Single and paired changes in a nanobody against a Brachyspira protein

The target was a rhamnan synthesis F family protein from Brachyspira, possibly just one domain of it.

Target sequence: MKRLAIFAGYDKDNIIDDYVVYYIKELKKVADIVYVCNCNMLESELDKISSYCIHIINGRHGEYDFGSYKRGFIYVRNNKIIFDYDYLLLCNDSNFGPFIPFENMF

Starting nanobody, numbered sequentially rather than by an antibody scheme: QVQLQESGGGLVQAGGSLRLSCAASGSVRSINTMTWYRQAPGKQREWVATMNASGDARYASSVEGRFTLSRDNAKNTVYLQMNSLKPEDTAVYYCNLNFRGKDYWGQGTQVTVSS

Modelled complex:
Amino acid sequence: MKRLAIFAGYDKDNIIDDYVVYYIKELKKVADIVYVCNCNMLESELDKISSYCIHIINGRHGEYDFGSYKRGFIYVRNNKIIFDYDYLLLCNDSNFGPFIPFENMF
Amino acid sequence: QVQLQESGGGLVQAGGSLRLSCAASGSVRSINTMTWYRQAPGKQREWVATMNASGDARYASSVEGRFTLSRDNAKNTVYLQMNSLKPEDTAVYYCNLNFRGKDYWGQGTQVTVSS
């Protein structure tokens, strides 16, 4: 059972809090992680999570969490990554998004 | 500055092996994700394999069991060992480094598998 998580990252101060690092570490145990910011996260802060992710996209896009999920999905679709996974999770630092089986996405 | 250099491509008969190298300037032991992609003429670029900063490897289903990632931290180099090559593996192989949310790309190395 292979799970892909797109994690929507945001912080008004452009940092990654310890509870988010803990959350990402636990998420890695059950999914491969694409982390997508909606802020200009400080580069040294990204170092806190990069060992738990397969890809990170930094920068402010201004479209809230759905904008991050869209950008993560475009990345994994355009590089044919998504076809090797059974489930897609949409996550942020406040809660876990729903599990969506791929047969129901398309 | 981060620069990537791929090497190890070439012409090989089906069933053969090649080892690709991707050497990075700077430290590959720090928080870096190294990914191999490939692109055949007229086709969409496709993911091949990823080694995250912790050394965990993931493979596309089309190559799993035939390709293996490894890392030499002293040389800041990631290797892609390609065994049991098929004509369908013919492509330009690109190394990507995802570092601090930015992508760095090598120039690519051609792999040609003859039947």

Every structure and every verdict on binding here came from computation, not measurement.

Variant 1. Changing serine 54 to arginine in the binder's CDR2 was expected to hurt binding. The serine had made a hydrogen bond to the backbone of target Ser51, whereas the arginine only rested against target Ser51 and Tyr52. Extra reach apparently did not repay the loss of a short polar link. The starting design remained the running best.

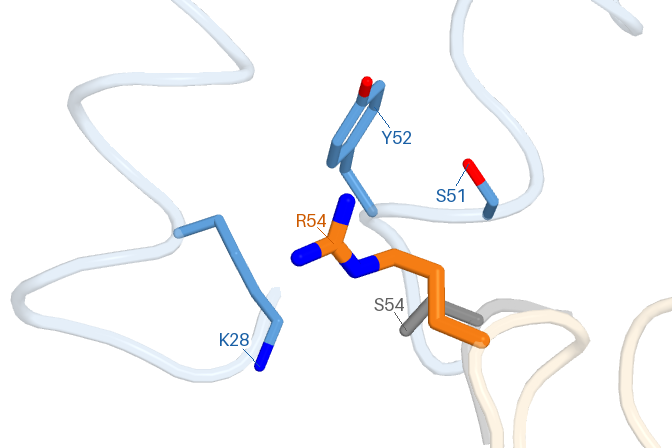
Serine 54 to arginine near target Lys28, Ser51 and Tyr52, with the old side chain gray, the new one orange and target residues blue. Only one of the repeated predictions is pictured each time, with dashes for its possible hydrogen bonds; the discussion ignores those that don't recur across predictions.

Variant 2. Threonine 50 to serine in CDR2, together with asparagine 98 to arginine in CDR3, sent computed binding sharply down. Binder Thr50 had lain against target Ile54, while Asn98 touched target His55 and hydrogen-bonded to the Ile56 backbone. No reliable docking emerged, so the new contacts were unknown and neither change could be singled out. Both were dropped.

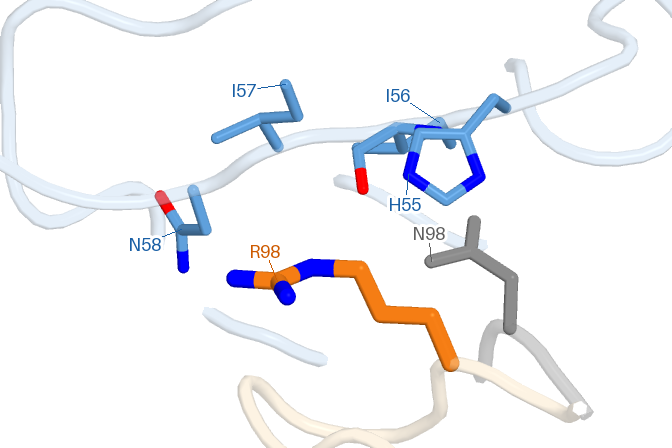
Asparagine 98 to arginine, overlaid on the earlier pose beside target His55, Ile56, Ile57 and Asn58.

Variant 3. Two CDR3 changes, asparagine 98 to aspartate and lysine 102 to glutamate, were predicted to be strongly deleterious. The model could not place this binder with confidence. Aspartate lacks the amide hydrogen-bond donor that Asn98 may have offered the target Ile56 backbone, and glutamate reversed the charge that had paired with target Glu43. Either could have been responsible, and neither was kept.

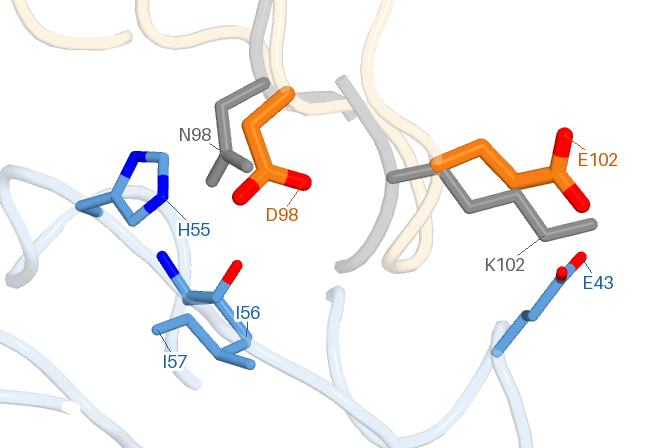
Asparagine 98 to aspartate and lysine 102 to glutamate, overlaid on the earlier pose near target Glu43, His55, Ile56 and Ile57.

Variant 4. With isoleucine 31 to tyrosine in CDR1, the modelled complex scored below the running best. The isoleucine had leaned on target Asp47, but the tyrosine found no consistent partner, and the salt bridge from binder Glu64 to target Lys2 also disappeared. The rigid ring may have fitted this spot poorly. Isoleucine stayed.

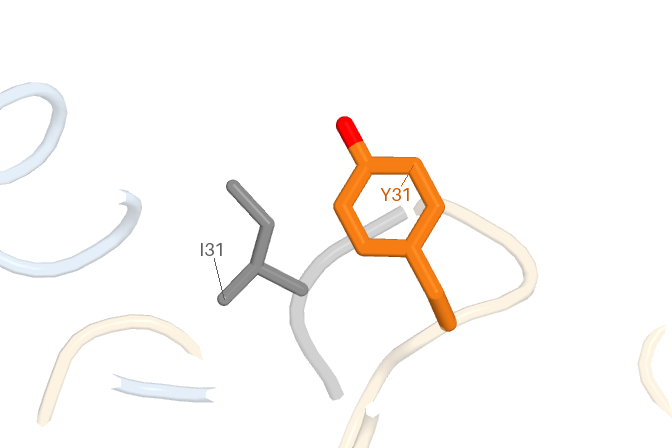
Isoleucine 31 to tyrosine, with the old binder overlaid on the new pose and no target residue near enough to draw.

Variant 5. Threonine 33 to glycine, also in CDR1, was predicted to diminish binding greatly. The threonine had sat against target Ile54, and glycine made no lasting contact. Binder Arg100 gained a salt bridge to target Glu43, yet the variant was still rejected. Covering the hydrophobic Ile54 probably mattered more than adding a charge pair.

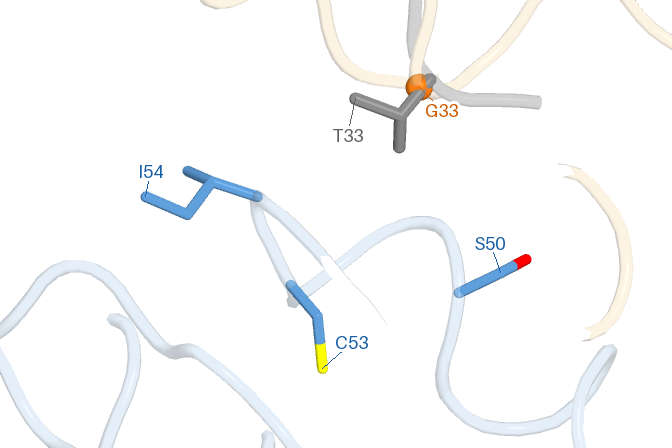
Threonine 33 to glycine beside target Ser50, Cys53 and Ile54.

Variant 6. Computed binding fell steeply with glycine 101 to glutamate in CDR3. The glycine had just grazed target Leu46, Ile56, Ile57 and Asn58, and its replacement left no credible binding pose. Light contact need not mean spare room: a side chain may have crowded the loop, and this one also brought negative charge near an acidic helix of the target. Glycine was retained.

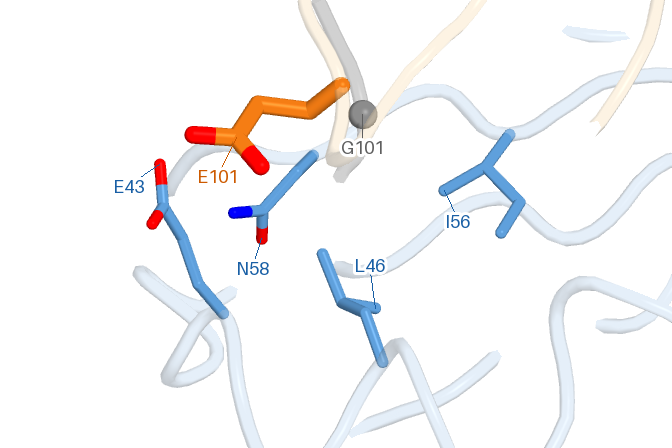
Glycine 101 to glutamate near target Glu43, Leu46, Ile56 and Asn58.

Variant 7. Arginine 58 to asparagine in CDR2 was expected to hurt. The arginine had formed a salt bridge with target Asp32, despite lying near the like-charged target Lys28. The shorter, neutral asparagine scarcely reached target Asp32 and Ile54, and binder Glu64 lost its bridge to target Lys2. The attraction to Asp32 seemed to outweigh the nearby repulsion, and arginine stayed.

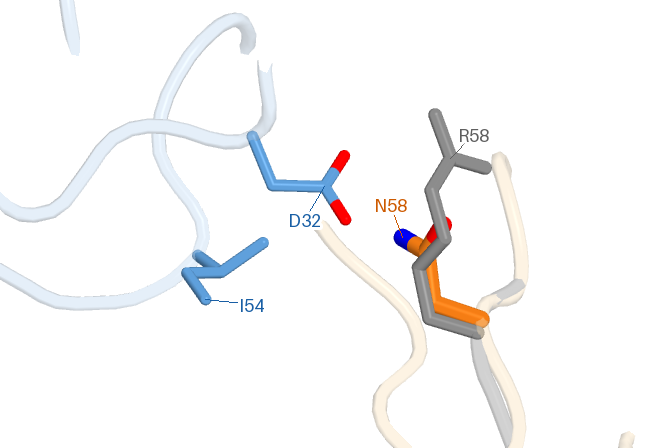
Arginine 58 to asparagine beside target Asp32 and Ile54.

Variant 8. Asparagine 52 to serine in CDR2, combined with aspartate 103 to tyrosine in CDR3, scored far below the running best in the prediction. Binder Asn52 had hydrogen-bonded to the backbone of target Ser51, and Asp103 had only brushed target His55. Serine may have been too short, or tyrosine too bulky, but with no dependable pose the cause remained open. The pair was discarded.

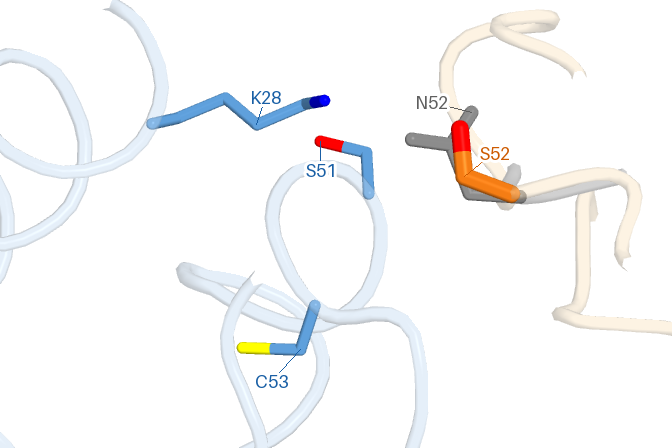
Asparagine 52 to serine near target Lys28, Ser51 and Cys53.

Variant 9. Arginine 100 to histidine in CDR3 was predicted to be about neutral. The arginine had lain along target Glu43 and formed a salt bridge with Asp47. Histidine kept the Glu43 contact and hydrogen-bonded to both acids, suggesting that polar bonds could stand in for a full positive charge. The running best was unchanged.

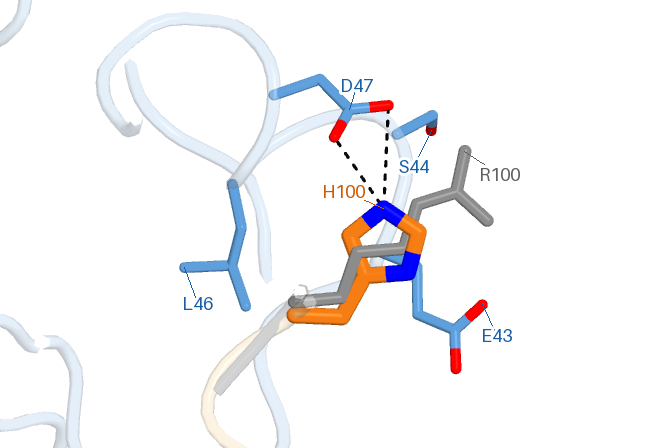
Arginine 100 to histidine beside target Glu43, Ser44, Leu46 and Asp47.

Variant 10. Arginine 100 to leucine made computed binding go down a long way. Leucine touched target Glu43, Leu46 and Asp47, but could neither replace the salt bridge nor offer hydrogen bonds. Pressing a nonpolar side chain against carboxylates probably shut out water without compensation. It was not kept.

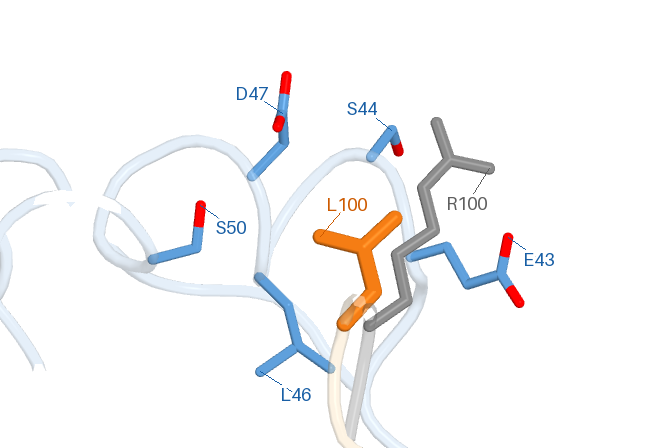
Arginine 100 to leucine near target Glu43, Ser44, Leu46, Asp47 and Ser50.

Variant 11. Arginine 100 to glycine was predicted to boost binding. The arginine's contacts with target Glu43 and Asp47 gave way to a hydrogen bond from the glycine backbone to target Asn58. In CDR1, Ser30 now bonded to target Asp47, and Asn32 met target Ser50 and Ile56. Binder Trp47, Glu64 and Asn98 lost their contacts with target Asp84, Lys2 and His55, respectively. Glycine perhaps let the loops settle differently while, unlike leucine, leaving the acids free for other partners. This variant became the running best.

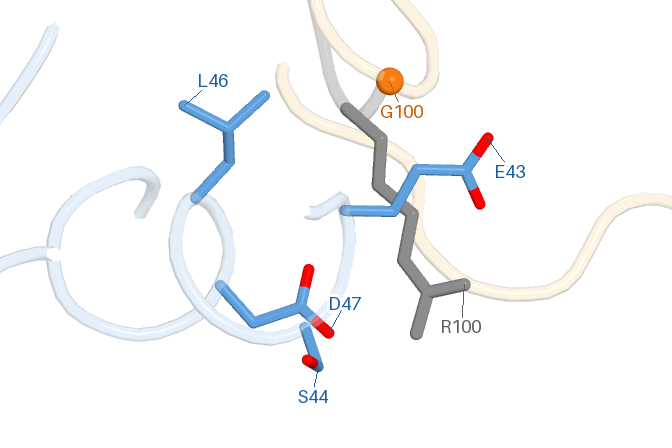
Arginine 100 to glycine beside target Glu43, Ser44, Leu46 and Asp47.

Variant 12. On this Gly100 background, aspartate 103 to histidine was expected to hurt badly. The aspartate had been only marginally in touch with target His55, yet the variant produced no trustworthy complex. So faint a contact did not explain the loss, though the ring might have disturbed the shape of CDR3. Aspartate stayed.

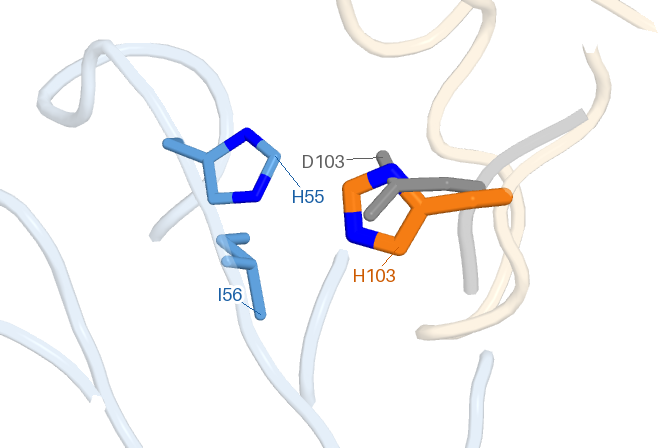
Aspartate 103 to histidine, overlaid on the earlier pose near target His55 and Ile56.

Variant 13. Asparagine 52 to tyrosine with aspartate 103 to alanine lowered computed binding. Tyrosine gave up the bond to the target Ser51 backbone, instead hydrogen-bonding to target Asp32 and lying against Lys28, Cys53 and Ile54. Alanine had no stable contact. CDR1 also rearranged: among other shifts, Arg29 gained a salt bridge to target Asp47 while Ser30 lost its bond there. The tyrosine's broader reach did not make the pair a gain, though the blame could not be divided. Neither change was carried forward.

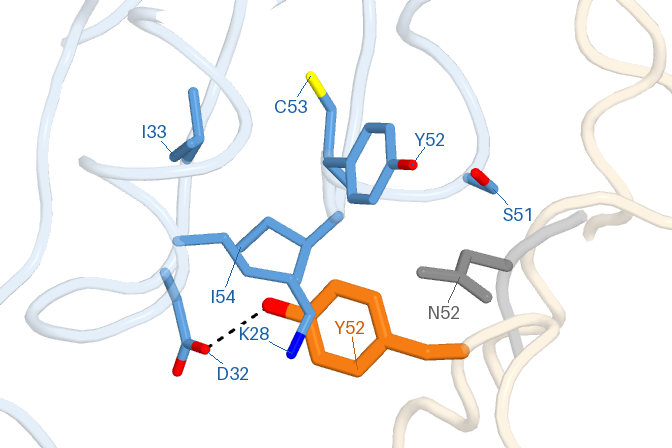
Asparagine 52 to tyrosine among target Lys28, Asp32, Ile33, Ser51, Tyr52, Cys53 and Ile54.

Variant 14. Isoleucine 31 to lysine and threonine 33 to isoleucine, both in CDR1, were together predicted to be beneficial. Position 31 went from skimming target Ser50 to resting on Asp47. Where threonine had touched only target Ile54, isoleucine spread across Ser50, Cys53, Ile54, His55 and Ile56. Binder Arg29 engaged target Glu43 and Asp47, and Trp47 regained target Asp84, while Ser30 and Asn32 lost their recent contacts. Fuller hydrophobic cover and positive charge near the acids were both plausible contributors, but neither was tested alone. Both changes joined Gly100 in the new running best.

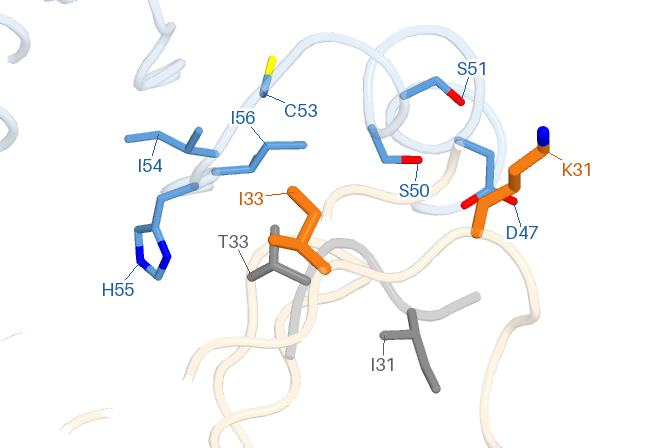
Isoleucine 31 to lysine and threonine 33 to isoleucine near target Asp47, Ser50, Ser51, Cys53, Ile54, His55 and Ile56.

Variant 15. Arginine 29 to tryptophan in CDR1 was predicted to diminish binding severely. The arginine had formed salt bridges with target Glu43 and Asp47, whereas tryptophan merely lay against Asp47. A large, mostly nonpolar ring seemed a poor partner for these carboxylates, echoing leucine at position 100. It was rejected.

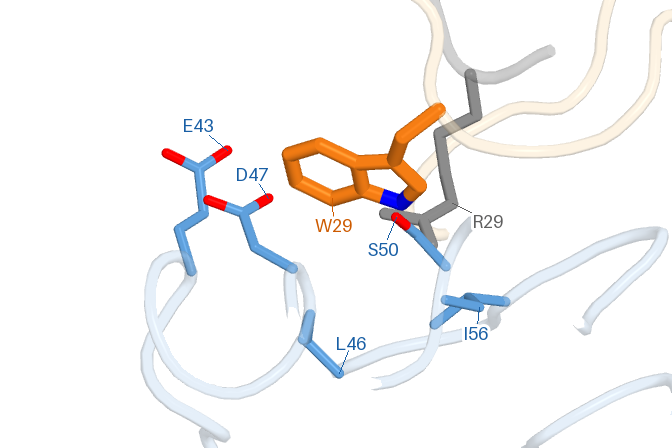
Arginine 29 to tryptophan, with the old binder overlaid on the new pose, near target Glu43, Leu46, Asp47, Ser50 and Ile56.

Variant 16. Computed binding held roughly level with arginine 29 to asparagine. Hydrogen bonds to target Glu43 and Asp47 replaced the salt bridges. The backbone of binder Lys31 also bonded to target Ser50, and binder Phe99 reached target Glu43. Read alongside the tryptophan, this suggested that satisfying both acids mattered more than charge itself. The running best kept its arginine.

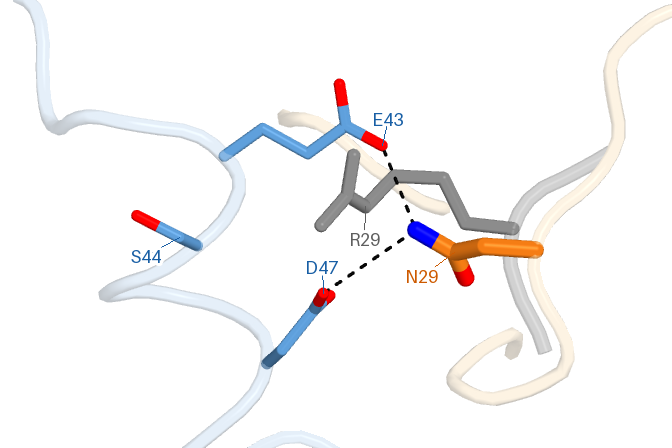
Arginine 29 to asparagine beside target Glu43, Ser44 and Asp47.

Variant 17. With glycine 101 to glutamine, the predicted complex scored below the running best. The glycine had lightly touched target Leu46, Ile56 and Asn58, while glutamine met only Asn58. Since a neutral side chain was also unfavorable, the earlier glutamate's charge was probably not the whole problem, and the loop may have needed glycine's small size or flexibility. Glycine stayed.

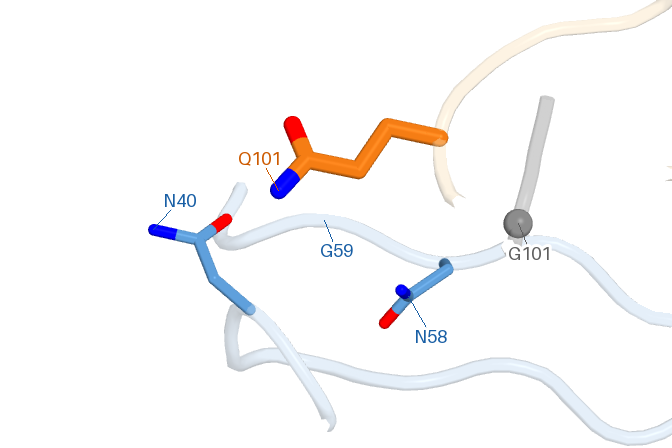
Glycine 101 to glutamine, with the old binder overlaid on the new pose, near target Asn40, Asn58 and Gly59.

Variant 18. Threonine 50 to glutamate in CDR2 was predicted to be highly deleterious. The threonine had rested on target Ile54, and the variant could not be docked convincingly. A longer, charged side chain was presumably hard to bury against that hydrophobic residue. The change was dropped.

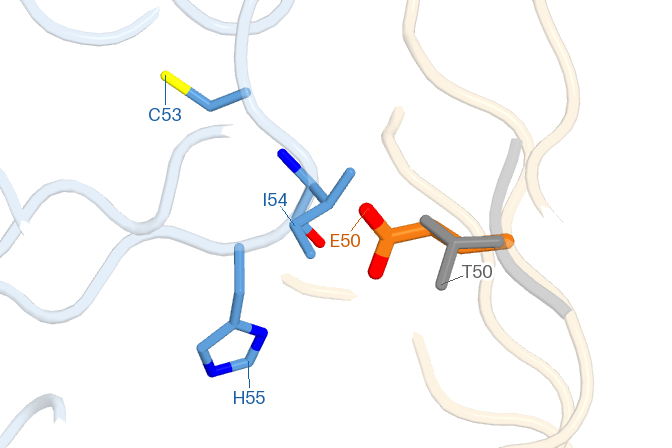
Threonine 50 to glutamate, overlaid on the earlier pose beside target Cys53, Ile54 and His55.

The best design overall was variant 14, carrying isoleucine 31 to lysine, threonine 33 to isoleucine and arginine 100 to glycine. It had a confidently modelled interface and better predicted binding than the start.

Its sequence: QVQLQESGGGLVQAGGSLRLSCAASGSVRSKNIMTWYRQAPGKQREWVATMNASGDARYASSVEGRFTLSRDNAKNTVYLQMNSLKPEDTAVYYCNLNFGGKDYWGQGTQVTVSS

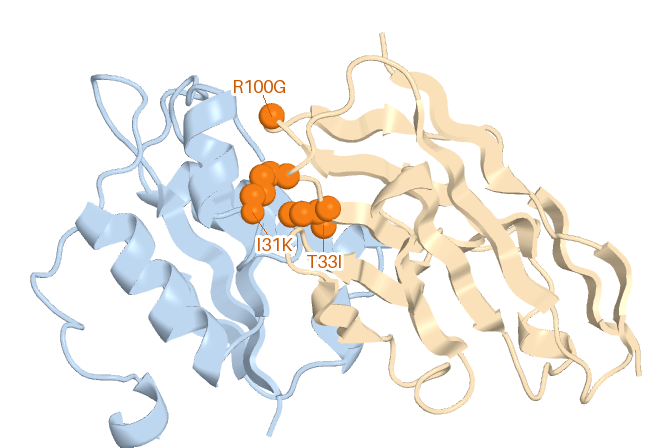
The whole final complex, with the target pale blue, the binder pale orange and the side chains that differ from the start as orange spheres.

For this target, the predictions favored compact, uncharged cover over Ile54 and its neighbors, supplied by binder Ile33 and Thr50. At the target's acidic Glu43 and Asp47 they favored polar partners, with arginine or asparagine at binder position 29 and, as part of a paired change, lysine at 31. In CDR3 they preferred glycine at 100 and 101 and aspartate at 103.

Short polar side chains at binder positions 52, 54 and 98 also appeared worth keeping, near the backbone of target Ser51 and Ile56, although 52 and 98 were only changed in pairs. Binder Arg58 paired with target Asp32, and binder Asp56 with target Lys28. Framework residues Tyr37, Gln44, Arg45, Glu46, Trp47 and Ser61 met the target between Tyr75 and Asp84. They and Asp56 were never varied, so their preferences remained untested.

The predictions disfavored greasy side chains against the acidic pair, glycine at binder position 33, glutamate at 50, tyrosine at 31, arginine at 54, loss of Arg58, and added bulk at 101 or 103, even where the original residue hardly met the target.